A nanobody against a phage tail assembly chaperone

The target was a phage tail assembly chaperone from Pseudomonadota.

Target sequence: MNYKSLLKPNSAPTEIPALGQKVFVRRLSSTELDDYLKAIDRETDNDKLNVLGIELFLGALVNEDGSKPKKTDLPTVAELLAVHAPGDLKEAVMDVQRNSYGTLETARKN

Starting nanobody, numbered sequentially along its chain: EVQLVESGGGLVQAGGSLRLSCAASGSIDGILRMGWYRQAPGKQRVVVASIRTDGKPRYSNSVKGRFTISRDNAKNTVYLQMNSLKPEDTAVYYCWLFMIFMDKYWGQGTQVTVSS

Computed backbone of the complex, before any changes:
Amino acid sequence: MNYKSLLKPNSAPTEIPALGQKVFVRRLSSTELDDYLKAIDRETDNDKLNVLGIELFLGALVNEDGSKPKKTDLPTVAELLAVHAPGDLKEAVMDVQRNSYGTLETARKN
Amino acid sequence: EVQLVESGGGLVQAGGSLRLSCAASGSIDGILRMGWYRQAPGKQRVVVASIRTDGKPRYSNSVKGRFTISRDNAKNTVYLQMNSLKPEDTAVYYCWLFMIFMDKYWGQGTQVTVSS
């Protein structure tokens, strides 16, 4: 048995509601989530913490077929901040984490 | 309307120990992480340790093996046991918490001074 085949994740996209529409998200890897938590631990500015969260959300977006969106098809962090309420943005960030951990309770433990 | 109250700082000789405490109160439903920063004179505030709600800790390399972070979820209190203190550990220590709404709060700080 060659267990290096485990390096091929089952990553079918999940459709979730976010920011007033349906989007497709992938599960973030354990390394990606750990890197996010490390960045949060170091950051003292709530505005920059919001940016880190929105970047995590944008990094999780995929096309319906699971392919990476073109950079020109993604909004910027600044564009999202200009049009969405803080609570809606934070909900989208939490939902990407929930999809990756499997539950909101698991995300709260982090 | 989040309040964090640090205590336990002071003056100690190198090799000594201190235990810091931080109690959180106010609108604190939904804490995801708690931790400690420190700021030495003339330096930027840096992370020391953090702890998840389930008790899993993380430490900076400079304090691993010497400091222990723990929490009491019933009291919303985080502790930092600091052993084998060195003069380079001299700093103001700030407790912080990170909320489910992605906001971070910190206290006024407590001075730790380690004399050689």

All structures and changes in binding described here came from computation, not measurement.

The first mutant, R33T in CDR1, was predicted to bind better than the starting design. Arginine had formed a salt bridge with target D41 and rested against target L37, whereas threonine only grazed them. Binder L32 now met target L37, and framework Y37 gained contacts with target D41 and R42, although some CDR3 contacts lapsed. The shorter side chain may have let its neighbours settle closer. This mutant became the reference, the best design so far and the basis for further substitutions.

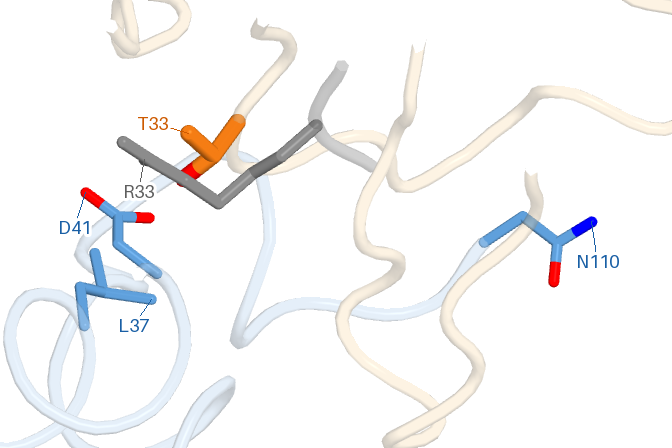
R33T beside target L37 and D41, with the old side chain gray, the new one orange and target residues blue. In every panel, a dashed line is a polar contact in that particular model; the text counts only contacts that most of the models share.

Modelling M102L in CDR3 suggested poorer binding, and methionine was kept. Both side chains lay against target G53, K90 and V93, so the contacts did not explain the loss. Flexible, unbranched methionine may have fitted this helical surface more closely.

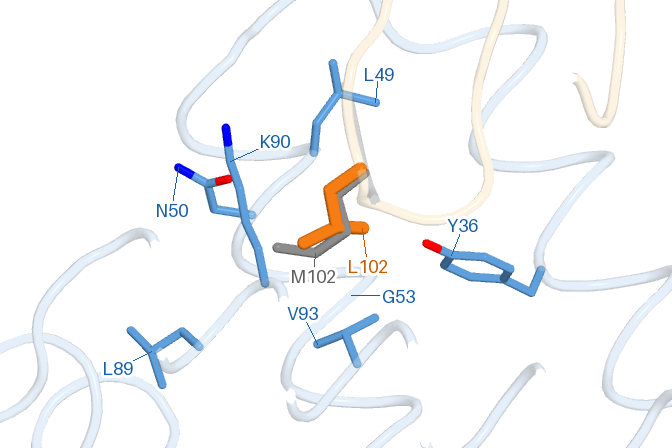
M102L among target G53, K90 and V93.

In the mutant combining S50T and R58Y in CDR2 with I100F in CDR3, the predicted hold on the target was weaker. Threonine preserved the hydrogen bond to target D41. Tyrosine found no steady partner, giving up arginine's salt bridges to target D34 and D41, although binder R52 now paired with D41. Phenylalanine reached target Y101 but lost a backbone hydrogen bond to target Q97. No one substitution could be blamed, and none was kept.

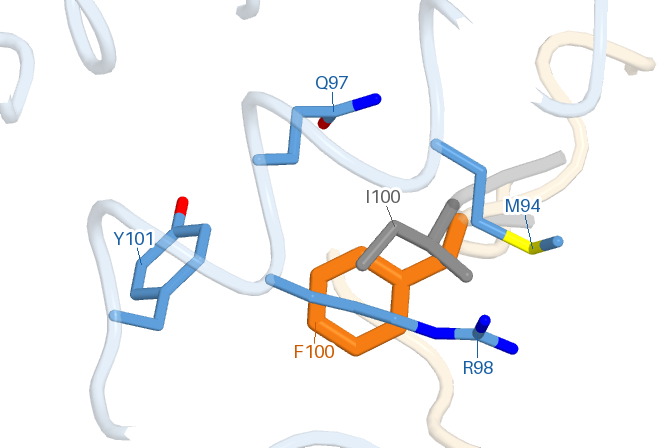
I100F near target M94, Q97 and Y101.

With T53A and R58Y in CDR2 and F101T in CDR3, the complex was predicted to form more readily, and all three entered the reference. This time Y58 hydrogen-bonded to target D34 and lay against target K38, while binder R52 again took up the salt bridge with target D41. Position 53 had no steady contact before or after, and threonine touched target M94 as phenylalanine had. R58Y had thus appeared in both a loss and a gain, leaving its own contribution uncertain.

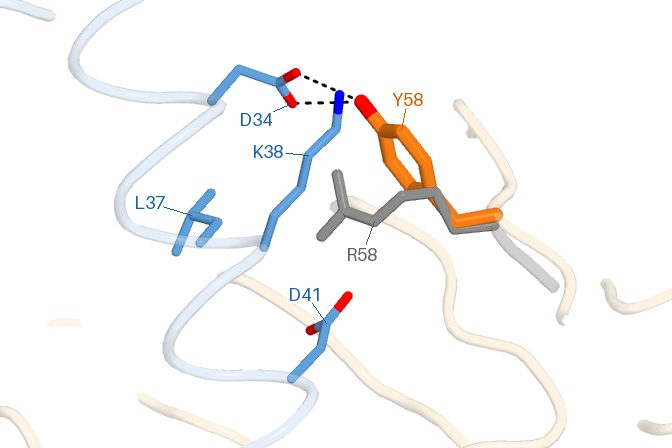
R58Y beside target D34, K38 and D41.

I100M, applied to CDR3, yielded a binder computed to be about equivalent to the reference, which kept isoleucine. Methionine reproduced both the packing against target M94 and Q97 and the backbone hydrogen bond to Q97. Either medium-sized hydrophobic side chain seemed to serve.

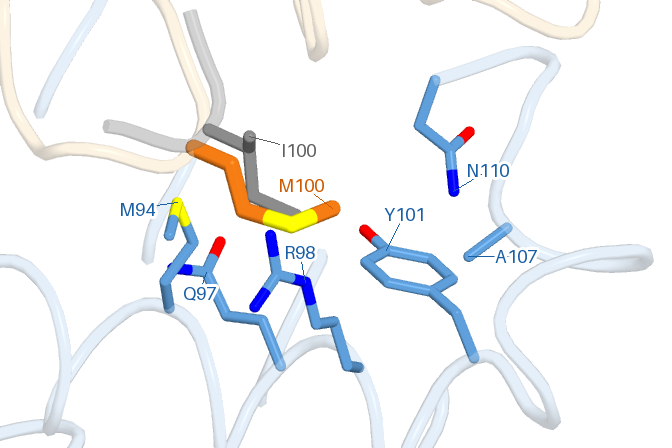
I100M near target M94 and Q97.

Against the reference, the mutant with S50R in CDR2 and I100Y and D103E in CDR3 was predicted to bind worse, and it was set aside. Arginine replaced serine's hydrogen bond to target D41 with a salt bridge, tyrosine extended the packing to target R98 and Y101, and glutamate kept the salt bridge to target K90. However, binder R52 lost its pairing with D41, and framework contacts with target R42 and T44 disappeared. The two arginines may have competed for one carboxylate.

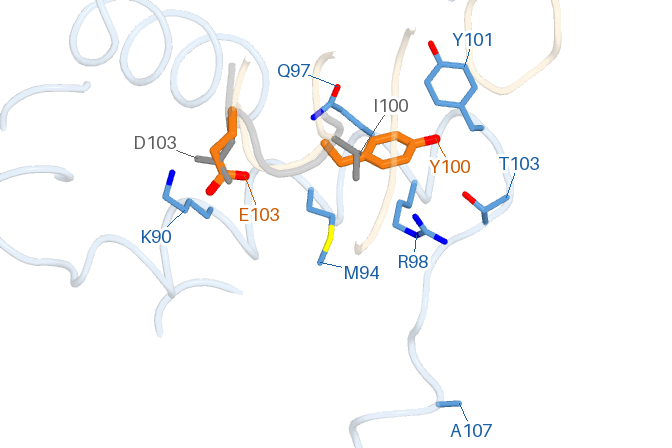
I100Y and D103E with target K90, M94, Q97, R98 and Y101.

Evaluating S50R and K56R in CDR2 together with D103Y in CDR3 pointed to poorer predicted binding, so the reference stood. R50 again formed a salt bridge with target D41, and the previously unengaged position 56 gained one with target D34. Tyrosine lay against target K90 but could not balance its charge as aspartate had. That loss, or the bulk at position 50, may have outweighed the new ion pairs.

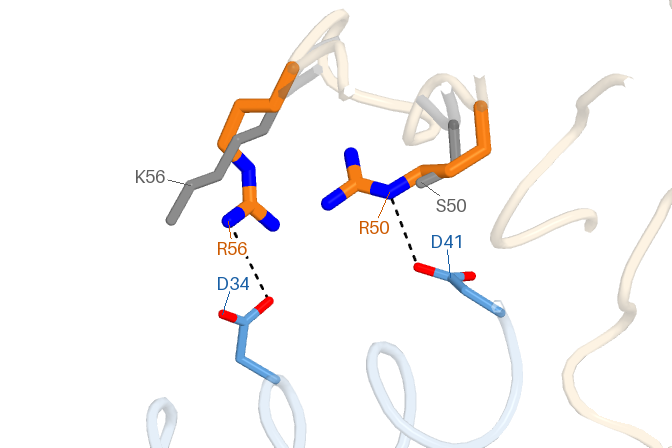
S50R and K56R beside target D34 and D41.

In the mutant carrying D29T and L32P in CDR1 and R52N in CDR2, the modelled hold was far weaker, and the set was dropped. The binder could not be placed reliably, so only the old contacts offered clues. D29 had lacked a steady partner, but L32 and R52 had both touched target L37, and R52 had paired with target D41. Asparagine removed that positive charge, and proline may have distorted CDR1.

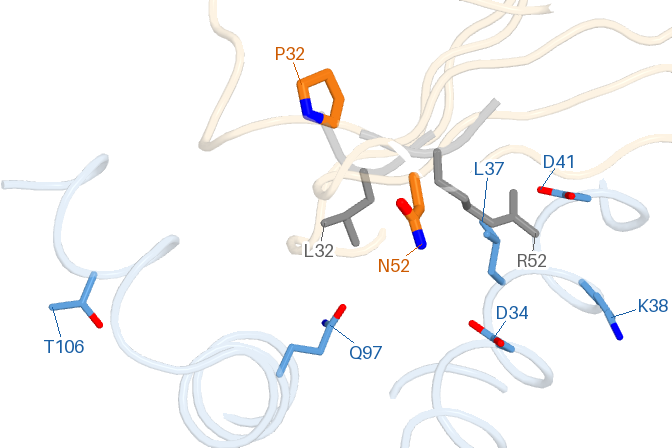
R52N and L32P near target D34, L37 and D41.

Upon G30K in CDR1, A53L in CDR2 and K104N in CDR3, the complex was expected to form more readily, and this mutant became the reference. K104 had hydrogen-bonded to the backbone of target I40, D41 and E43; the shorter asparagine bonded to target N46 instead. K30 made no steady contact, and L53 only brushed target Y101. The binder also shifted, bringing its T33 against target I40 and into a hydrogen bond with D41, while its R52 lost the salt bridge to D41. The gain may have come from this reseating and could not be assigned to one substitution.

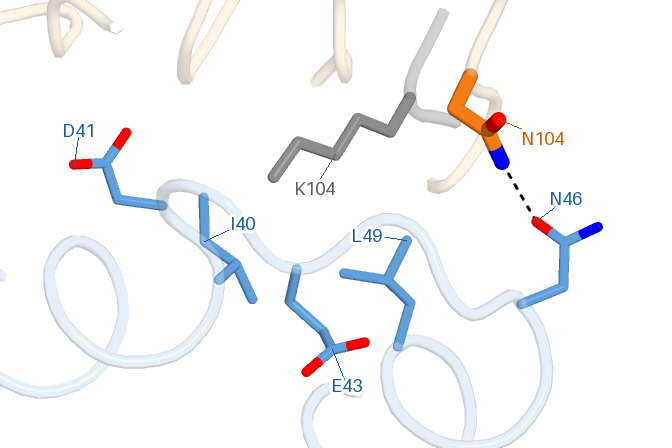
K104N among target I40, D41, E43 and N46.

T33E in CDR1, applied with M102Y and N104Q in CDR3, yielded a far looser binder in the prediction and was not carried forward. No dependable arrangement of the complex emerged. Glutamate plausibly put a negative charge beside target D41, threonine's former partner. Tyrosine may have crowded methionine's site near target G53, and glutamine may have been too long to keep the bond to target N46.

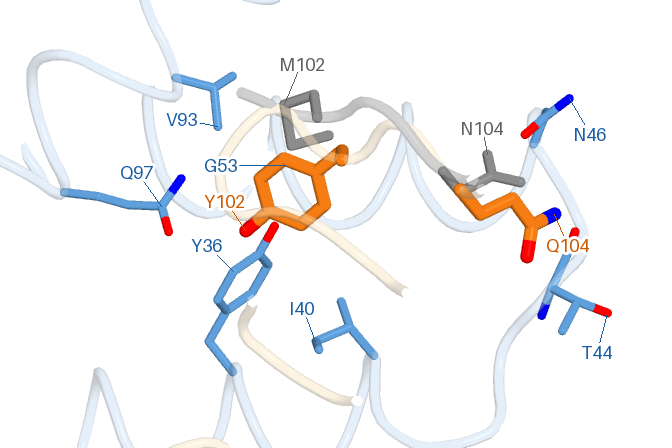
M102Y and N104Q, overlaid on the reference pose, near target N46, G53 and V93.

Compared with the updated reference, M102L alone was predicted to bind far worse, and methionine again stayed. Leucine retained target V93 but lost G53 and K90, the binder moved, and its T101 left target M94. Losses in two backgrounds suggested that this site depended on side-chain shape as well as hydrophobicity.

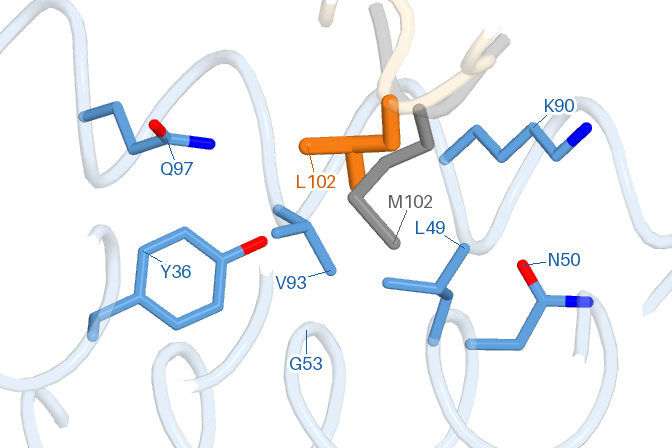
M102L with target G53, K90 and V93.

Modelling Y58V in CDR2 suggested much poorer binding, and it was rejected. Since the shift that accompanied G30K, A53L and K104N, the tyrosine had rested against target R42. With valine, the binder's position became uncertain. A short, branched side chain probably could not reach the arginine or offer it a flat face.

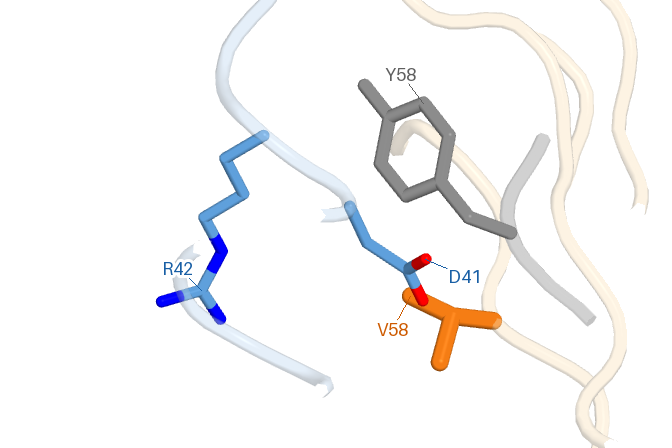
Y58V beside target D41 and R42.

In the mutant with L32I, I51Y and F98M, one in each CDR, the computed hold was far weaker, leaving the reference unchanged. No trustworthy binding geometry was found. L32 had touched target L37 and F98 had covered target I40 and L49, so reshaping them may have spoiled the hydrophobic fit. I51 had made no steady target contact, but tyrosine there could have disturbed the nanobody's own packing.

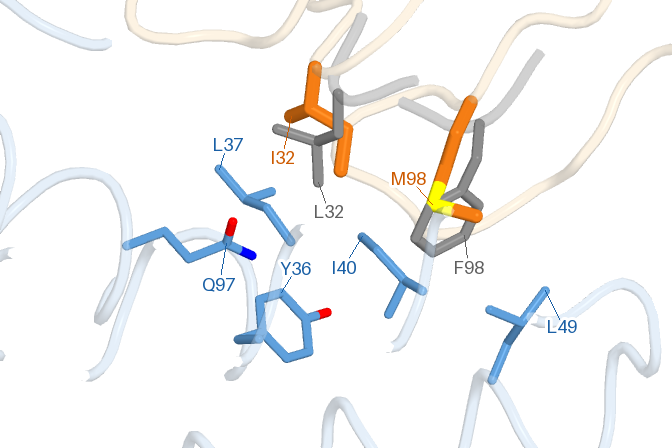
F98M and L32I near target L37, I40 and L49.

Upon S50H in CDR2, the complex was predicted to form far less readily, and serine was retained. Its small hydroxyl had hydrogen-bonded to target D41, whereas the histidine mutant had no well-defined placement. Limited room was a likely cause, consistent with the earlier losses that included threonine or arginine here, though only this mutant isolated the position.

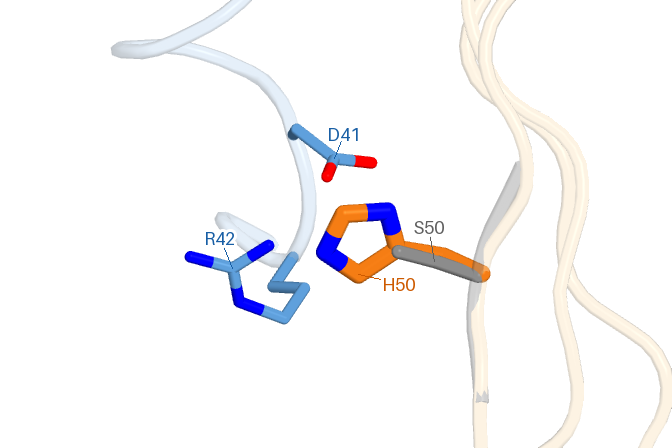
S50H, overlaid on the reference pose, beside target D41 and R42.

Y58F, applied to CDR2, gave a binder of about the same predicted strength, and the reference kept tyrosine. Phenylalanine lay against target R42 just as tyrosine did. Taken with Y58V, this implied that the aromatic ring mattered in this pose and the hydroxyl was dispensable.

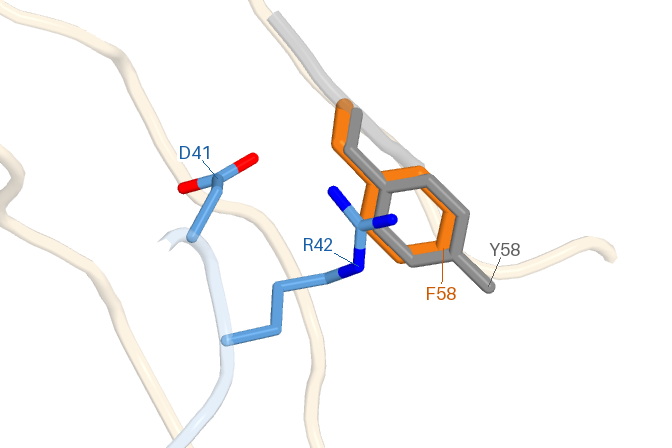
Y58F beside target D41 and R42.

Relative to the reference, the mutant with D29N in CDR1, S50F in CDR2 and W96A in CDR3 was predicted to bind far worse and was discarded. Its contacts could not be established. In the reference, D29 had by now paired with target R98, S50 had bonded to target D41, and W96 had covered target E43 and T44. Losing the charge, replacing the small hydroxyl side chain or removing the broad ring could each have contributed.

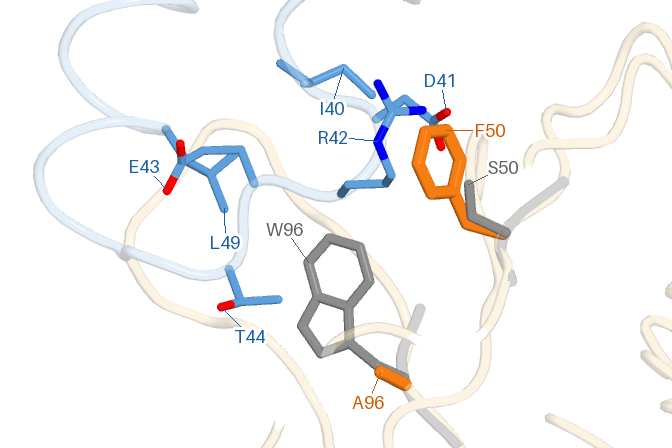
W96A and S50F, overlaid on the reference pose, near target D41, E43 and T44.

Calculations on T33A, Y58K and M102L, one in each CDR, suggested much poorer binding, and none was adopted. The mutant had no reliable orientation on the target. Alanine lacked the hydroxyl that had bonded to target D41, and lysine put a positive charge where a ring had met target R42. M102L had already been very costly alone, so the share of the other two remained unknown.

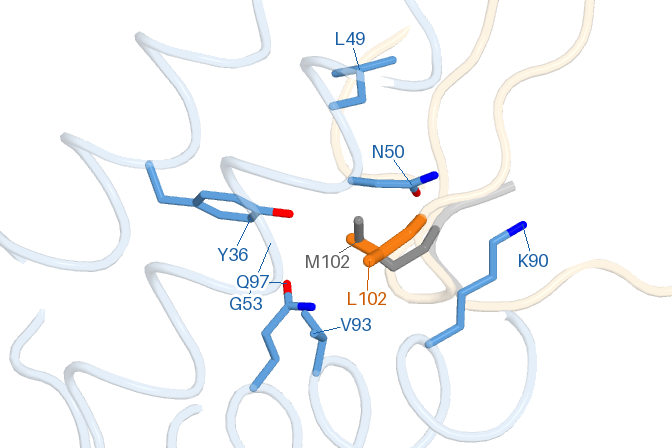
M102L near target G53, K90 and V93.

The best design overall carried G30K, R33T, T53L, R58Y, F101T and K104N. It was predicted to bind far better than the starting nanobody, and its interface was modelled with confidence.

Final sequence: EVQLVESGGGLVQAGGSLRLSCAASGSIDKILTMGWYRQAPGKQRVVVASIRLDGKPYYSNSVKGRFTISRDNAKNTVYLQMNSLKPEDTAVYYCWLFMITMDNYWGQGTQVTVSS

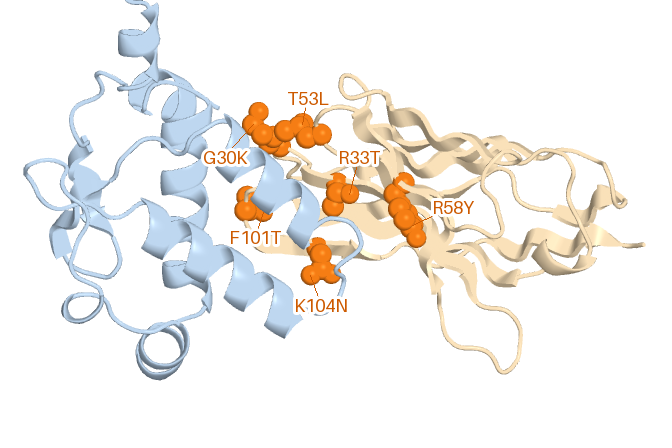
The final complex, with the target pale blue, the binder pale orange and side chains that differ from the start as orange spheres.

The predictions favored a binder that met target D41 with small hydroxyl-bearing residues, T33 and S50, and placed an aromatic ring, tyrosine or phenylalanine, at position 58 against target R42. They favored methionine at 102 for the surface formed by target G53, K90 and V93, and accepted isoleucine or methionine at 100 against target M94 and Q97.

Other preferences rested on combined substitutions and were less certain. These were hydrophobic cover from binder L32 and F98 over target L37, I40 and L49, the ring of binder W96 over target E43 and T44, and a short amide at 104 for target N46. Binder D29, R52 and D103 supplied complementary charges for target R98, D34 and K90, respectively. The predictions most clearly disfavored leucine at 102, valine at 58 and a bulky residue such as histidine at 50, and extra salt bridges or larger rings brought no assured gain when existing contacts were lost.